# Mutating a nanobody against an archaeal DUF2283 protein

A tyrosine lies on a strand of the target, an archaeal DUF2283 domain-containing protein, among small hydrophobic side chains and several acidic ones. The starting nanobody is modelled against this surface.

Target sequence: MKIEYDSDVDAAYIYLDESPQARAEKTIELNENIIVDFDKNGKLIGIEILSASKVLRDKSTLSTKAISA

Starting nanobody: EVQLVESGGGLVRAGGSLRLSCAASLRSAIWRLDAMGWFRQDPGKEREFVAAIDWDDGSTSYPDSVKGRFTISKDNARNAVYLQMNNLKPEDTAVYYCAVVLKARRKDKYKDYWGQGTQVTVSS

The two are predicted to dock like this:
């Protein structure tokens, strides 16, 4: 599991499928700050978090050393 | 962050042709390529727009000074753009800069990155 964070837009992306071939087929907005990507087979491939510094409880998840699972 | 790799510049005689290439390396789910293109600049002068291509629909744009002589094209698989420059004139001599425009996936925010530049020299 890999986390990308961009401070310019304060957005984080959690990669649940890290393969370069991962492609979102369907995207669902859970709310204004949480967007979920699924592939063509319905598998969860990633989660985008807007306003990430305000939405995430612990800012340590936004580290550039984010843990890859 | 984006890295741009430019190539294809050089010296050519008037009436000749050159093909510029620029490849963008971008691995982000937050940002996507919105457009790529070229600008050119002589020392001491303002930077001039040369060509752009929209990354979604492939629509192209050129100023009158190069229209009909220059053609921009893209390769989506390589995140690369190409500028075919035909019937080159001495006034086309400049440093040509590749530019890429990124758009945030979920916000109306844009940022741009510029290459190092490649020299194109057109001799009489």
């Amino acid at each position: 599991m890999k986390i990308e964070y961009d401070s310019d837009v304060d957005a984080a992306y959690i990669y649940l499928d890290e393969s370069p071939q991962a492609r979102a087929e369907k995207t669902i907005e859970l709310n204004e700050n949480i967007i979920v990507d699924f592939d063509k087979n319905g598998k969860l491939i990633g989660i985008e978090i807007l306003s990430a510094s305000k939405v995430l409880r612990d800012k340590s998840t936004l580290s550039t050393k984010a843990i890859s699972a | 962050e984006v890295q741009l790799v430019e190539s294809g510049g050089g010296l050519v005689r008037a009436g000749g042709s050159l093909r510029l290439s620029c490849a963008a390396s971008l691995r982000s789910a937050i940002w996507r390529l919105d457009a790529m293109g070229w600008f050119r600049q002589d020392p001491g002068k303002e930077r001039e727009f040369v060509a752009a291509i929209d990354w979604d629909d492939g629509s192209t744009s050129y100023p009158d000074s190069v229209k009909g002589r220059f053609t921009i094209s893209k390769d989506n698989a390589r995140n690369a753009v190409y500028l075919q420059m035909n019937n080159l004139k001495p006034e086309d001599t400049a440093v040509y800069y590749c530019a890429v425009v990124l758009k945030a996936r979920r916000k109306d925010k844009y940022k741009d990155y510029w290459g190092q530049g490649t020299q194109v020299t057109v001799s009489s």

All structures and outcomes here come from computational prediction, not from an assay. Residues are numbered sequentially along each chain, without an antibody numbering scheme.

In the binder's CDR1, Ala29 and Ile30 rest against that tyrosine, target Tyr13, while Ser28 and Trp31 hydrogen-bond to target Glu4 and Asp6, respectively. CDR3 supplies salt bridges through Arg105, Arg106 and Lys111. This design is the first lead.

## S28R, A29E and I30H

Against the target, the S28R/A29E/I30H mutant is predicted to perform worse than the current lead. It has no reliable pose, so its contacts are unknown. Binder Ile30 normally nestles among target Glu4, Tyr5, Asp6, Ala11, Ala12 and Tyr13. Histidine may be too polar there, and A29E brings negative charge to an acidic site.

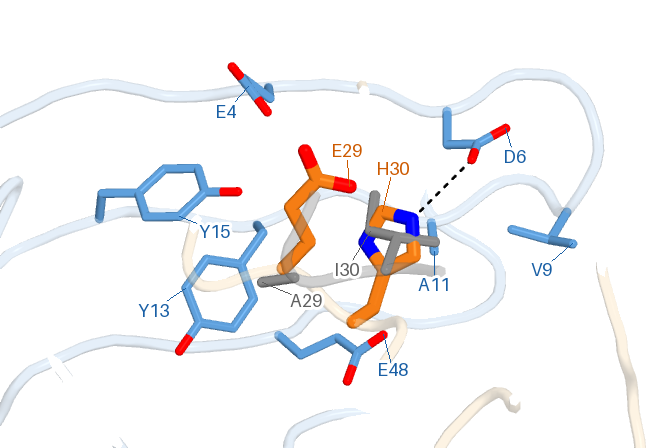
I30H and A29E near target Glu4, Tyr13 and Tyr15, with old side chains gray, new ones orange and target residues blue. Dashes in these pictures mark polar contacts in a single prediction; the text follows the consensus of the predictions, so the two can differ.

## S28R, I30K and W31H

With S28R, I30K and W31H, the binder is expected to bind less readily. No dependable complex emerges. Added positive charge apparently cannot compensate for disturbing three CDR1 residues that provide packing and hydrogen bonds.

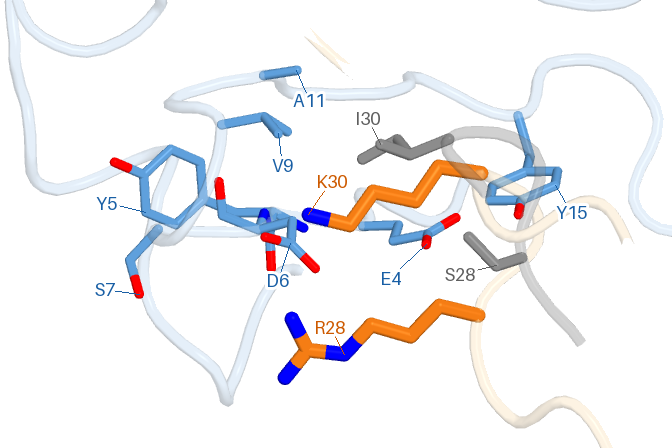
I30K and S28R, laid onto the earlier pose, near target Glu4, Asp6 and Ala11.

## I30F, R105T and K107M

The modelled interface after I30F, R105T and K107M is plausibly less stable. The binder's placement is uncertain. Threonine cannot reproduce the salt bridges from binder Arg105 to target Asp37 and Glu48, and phenylalanine may fit poorly where Ile30 sat.

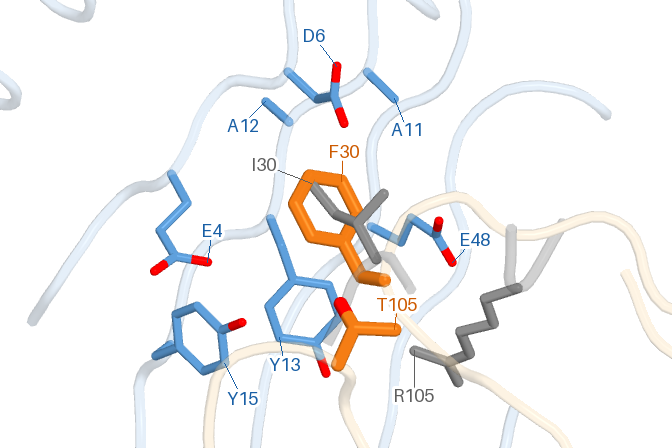
I30F and R105T with target Ala11, Tyr13 and Glu48.

## S28G, W31M and R105V

The S28G/W31M/R105V mutant fares worse than the current lead in prediction. It removes the side chains that bond to target Glu4, Asp6, Asp37 and Glu48. Any of these losses could matter, and the pose is too uncertain to distinguish them.

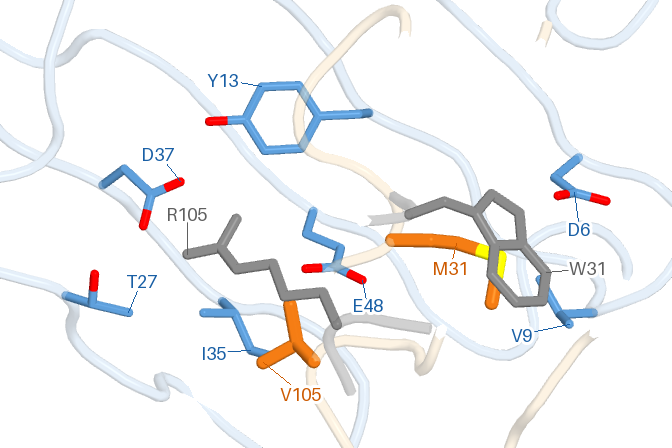
R105V and W31M with target Asp6, Asp37 and Glu48.

## S28D, I30V and R106Y

Carrying S28D, I30V and R106Y, the binder is predicted to engage the target less readily. Its geometry is unresolved. Aspartate may be repelled by target Glu4, valine offers less packing surface, and tyrosine cannot keep binder Arg106's salt bridge to target Glu29.

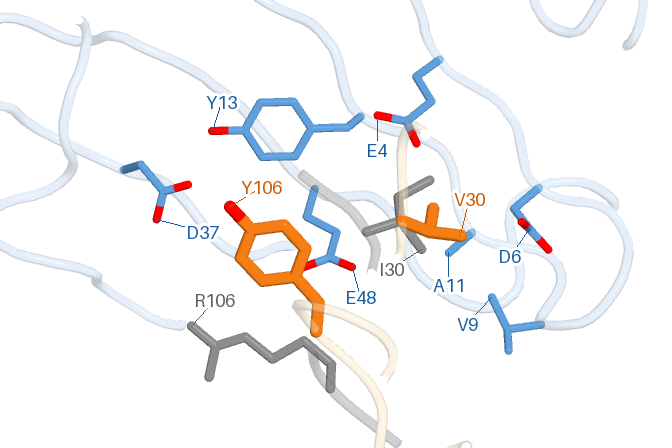
R106Y and I30V, laid onto the earlier pose, with target Ala11, Tyr13 and Glu48.

## A29F, K107R and K109Y

After A29F, K107R and K109Y, the computed interface is plausibly as stable as before, and the mutations are not kept. Binder Phe29 adds packing against target Ala22 and Ile45, Arg107 stays against target Val9, and Tyr109 touches both target Val9 and Asp8. Two losses may offset the gains: position 29's backbone hydrogen bond to target Glu4, and binder Arg105's salt bridge to target Glu48.

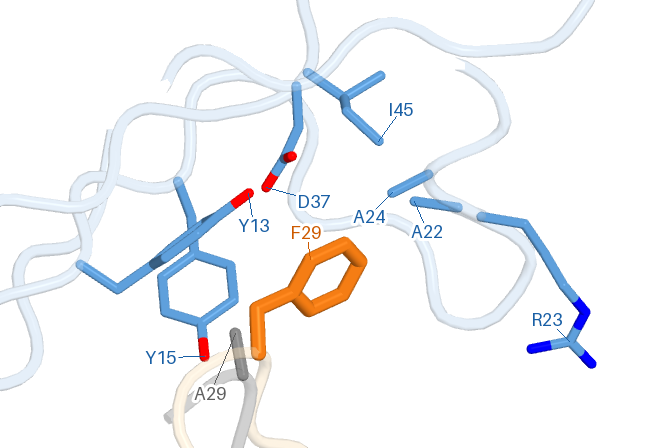
A29F among target Tyr13, Tyr15, Ala22 and Ile45.

## S28Y and R105Y

The S28Y/R105Y mutant is predicted to perform worse than the current lead. It cannot be placed with confidence. A bulky ring may not fit where binder Ser28 meets target Glu4, and a neutral one at position 105 cannot balance the charges of target Asp37 and Glu48.

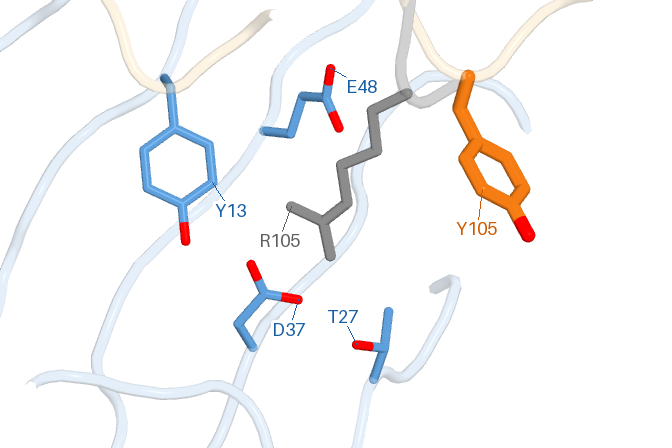
R105Y, laid onto the earlier pose, near target Thr27, Asp37 and Glu48.

## S28I, A29P and R105T

With S28I, A29P and R105T, predicted binding weakens. No trustworthy pose results. Proline lacks an amide hydrogen and may disrupt position 29's backbone bonding to target Glu4 and Tyr15, while the other mutations remove a hydroxyl and a charge that the current lead uses.

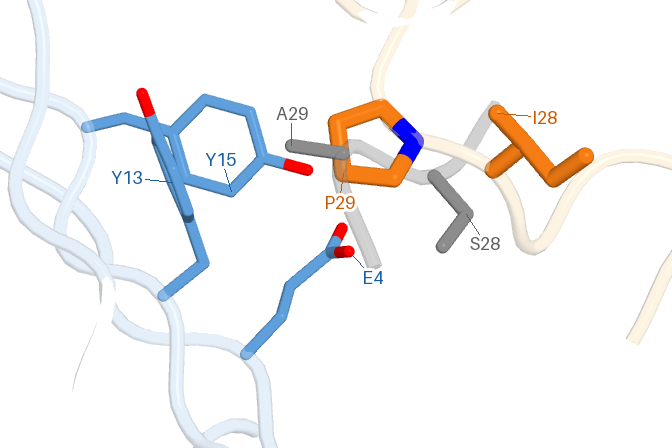
A29P and S28I beside target Glu4, Tyr13 and Tyr15.

## A29R and W31Y

The modelled interface after A29R and W31Y is plausibly far more stable, and this mutant becomes the current lead. Binder Arg29 keeps alanine's backbone bonds and its packing against target Tyr13 and Tyr15. It also hydrogen-bonds to the backbone of target Asp17, Ser19 and Ile45, a role suited to a long side chain ending in several donors.

Binder Tyr31 rests against target Asp6 without tryptophan's hydrogen bond or its contact with target Val9, and binder Lys107 loses its bond to the Val9 backbone. The arginine network is the likelier source of the gain, although neither mutation is tested alone.

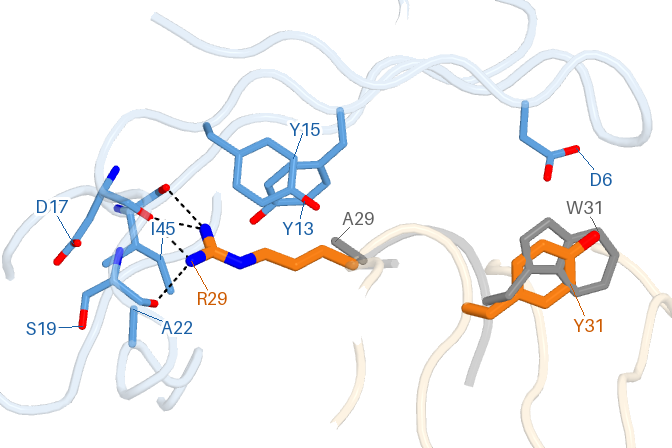
A29R and W31Y with target Asp6, Asp17, Ser19 and Ile45.

## R27M, D54R and R106H

The R27M/D54R/R106H mutant is predicted to outperform the current lead and replaces it. Binder His106 retains packing against target Ile35 and Leu50 but gives up the salt bridge to target Glu29. Binder position 27 only grazes the target before and after, and position 54, in CDR2, makes no lasting contact. The contacts do not explain the gain.

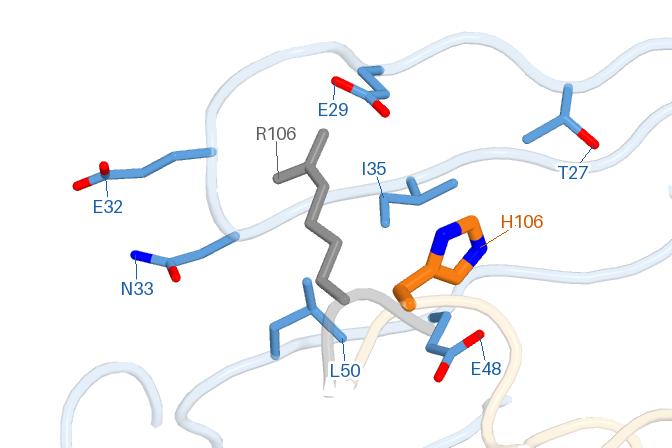
R106H near target Glu29, Ile35 and Leu50.

## S28N and K109N

With S28N and K109N, the binder is expected to bind less readily. Binder Asn28 merely brushes target Glu4, where serine made a hydrogen bond, and binder Arg29 and Ile30 lose their Glu4 contacts too. This suggests that serine helps seat CDR1. The shorter Asn109 also loses contact with target Asp8, which may contribute.

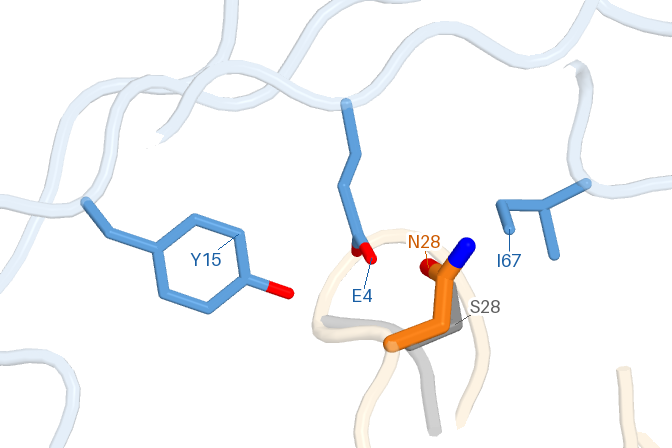
S28N near target Glu4 and Tyr15.

## I30R, R105Y and H106V

The computed interface after I30R, R105Y and H106V is plausibly far less stable. With no credible pose, the cause can only be inferred: the binder puts a charge where isoleucine lay against target Ala11 and Tyr13, and removes one that paired with target Asp37 and Glu48.

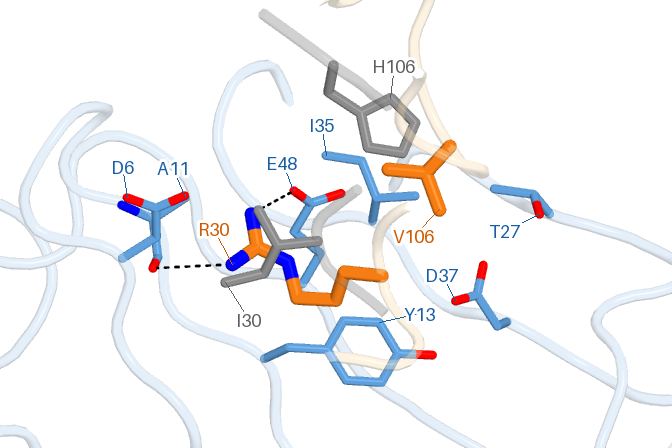
I30R and H106V with target Ala11, Tyr13 and Ile35.

## L33I, K107H and K109Y

Against the target, the L33I/K107H/K109Y mutant performs better in prediction and becomes the current lead. Binder His107 still lies against target Val9 and restores the hydrogen bond to its backbone. Tyr109 covers target Asp8 and Val9, as lysine did in the preceding lead, and binder position 33 remains without steady contact. Rings may fit this target loop more firmly than flexible lysines, but K109Y also appeared in a neutral mutant, so its share is unclear.

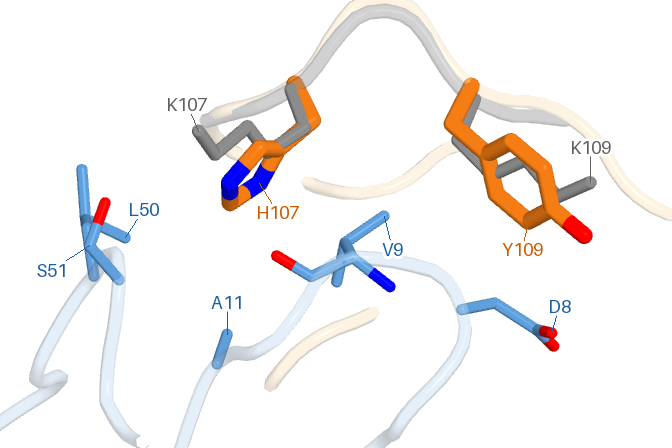
K107H and K109Y beside target Asp8 and Val9.

## R29Y, H107L and K111R

Carrying R29Y, H107L and K111R, the binder is predicted to bind far less readily. Its position on the target is undetermined. Tyrosine is unlikely to match binder Arg29's bonds to three target residues, and leucine's side chain cannot hydrogen-bond. K111R preserves the charge that pairs with target Asp6 and Asp8 but changes its shape.

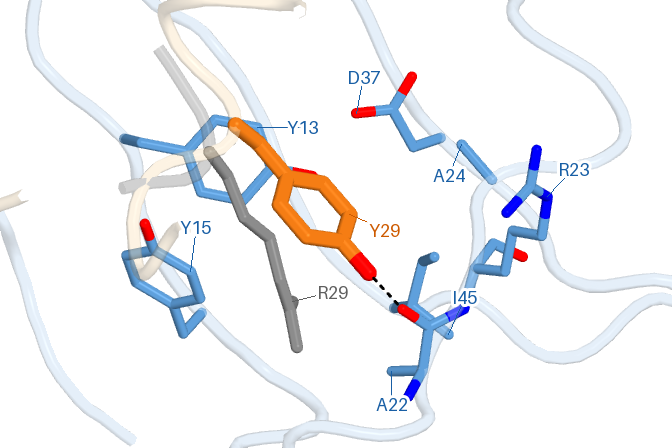
R29Y among target Tyr13, Tyr15, Ala22 and Ile45.

## H106V, H107W and Y109V

After H106V, H107W and Y109V, the modelled interface is plausibly much less stable. Binder Val106 loses target Ile35 and scarcely reaches Leu50, Trp107 makes no consistent contact, and Val109 keeps only target Val9. Binder Arg105 picks up packing against target Ile35, apparently too little to compensate. The valines may be too short and the tryptophan too large.

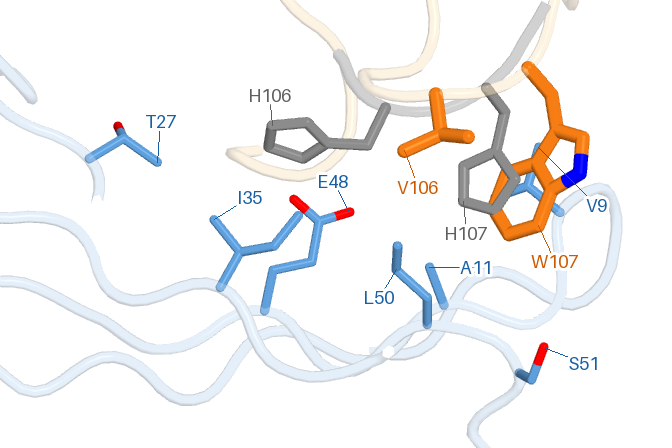
H106V and H107W with target Val9, Ile35 and Leu50.

## M27Y, R29S and Y31S

The M27Y/R29S/Y31S mutant is predicted to perform far worse than the current lead. It adopts a different pose, in which binder Tyr27 makes a backbone hydrogen bond to target Asp8 and Ser31 bonds to target Asp6 and Asp8. Binder Ser29 holds none of arginine's contacts, consistent with Arg29 anchoring the current lead.

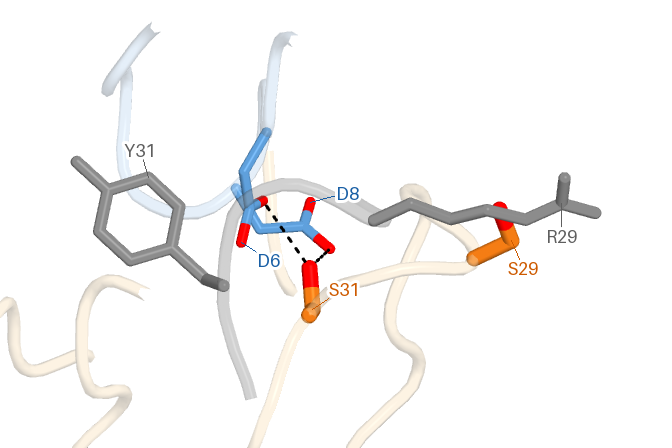
R29S and Y31S near target Asp6 and Asp8, with the old binder laid onto the new pose.

## I30P and H106F

With I30P and H106F, the binder is expected to bind much less readily. No reliable arrangement is found. Proline may distort CDR1 and forfeit isoleucine's packing, but that cannot be separated from the effect of phenylalanine near target Ile35 and Leu50.

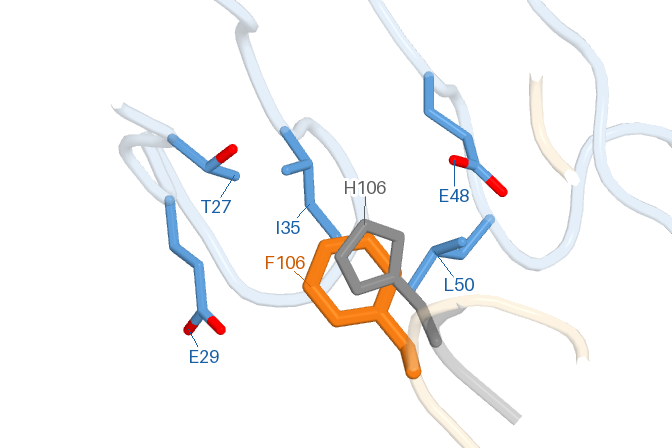
H106F, laid onto the earlier pose, near target Ile35 and Leu50.

## The final design

The best design is the lead reached with L33I, K107H and K109Y, which also carries R27M, A29R, W31Y, D54R and R106H. It is predicted to be far better than the start, with moderate confidence in its interface.

Final sequence: EVQLVESGGGLVRAGGSLRLSCAASLMSRIYRIDAMGWFRQDPGKEREFVAAIRWDDGSTSYPDSVKGRFTISKDNARNAVYLQMNNLKPEDTAVYYCAVVLKARHHDYYKDYWGQGTQVTVSS

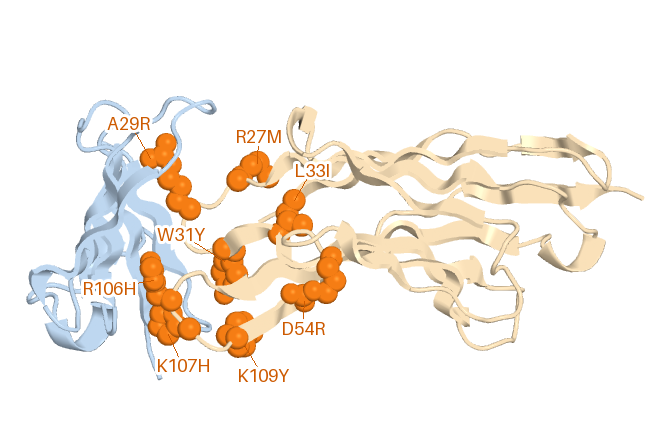
The final complex, with the target pale blue, the binder pale orange and side chains that differ from the start as orange spheres.

## What this target wants from a binder

In CDR1, the predictions favor a small hydroxyl at Ser28 for target Glu4, and a long hydrogen-bond donor at Arg29 for the backbone of target Asp17, Ser19 and Ile45. They also favor the branched, hydrophobic Ile30 against target Ala11, Ala12 and Tyr13, and a polar aromatic residue, Tyr31, at target Asp6.

In CDR3, they favor positive charge at Arg105, for target Asp37 and Glu48, and at Lys111, for target Asp6 and Asp8. Between these, packing seems to matter more than charge. His106 covers target Ile35 and Leu50, while His107 and Tyr109 lie against the target's Val9 loop, with His107 bonding to its backbone.

The predictions argue against replacing binder Ser28, Ile30 or Arg105, since every mutant that does so fares worse. Prolines in CDR1 and short side chains at binder positions 106 and 109 also appear only in poorer mutants. Because every mutant combines mutations, these preferences for individual positions remain inferences.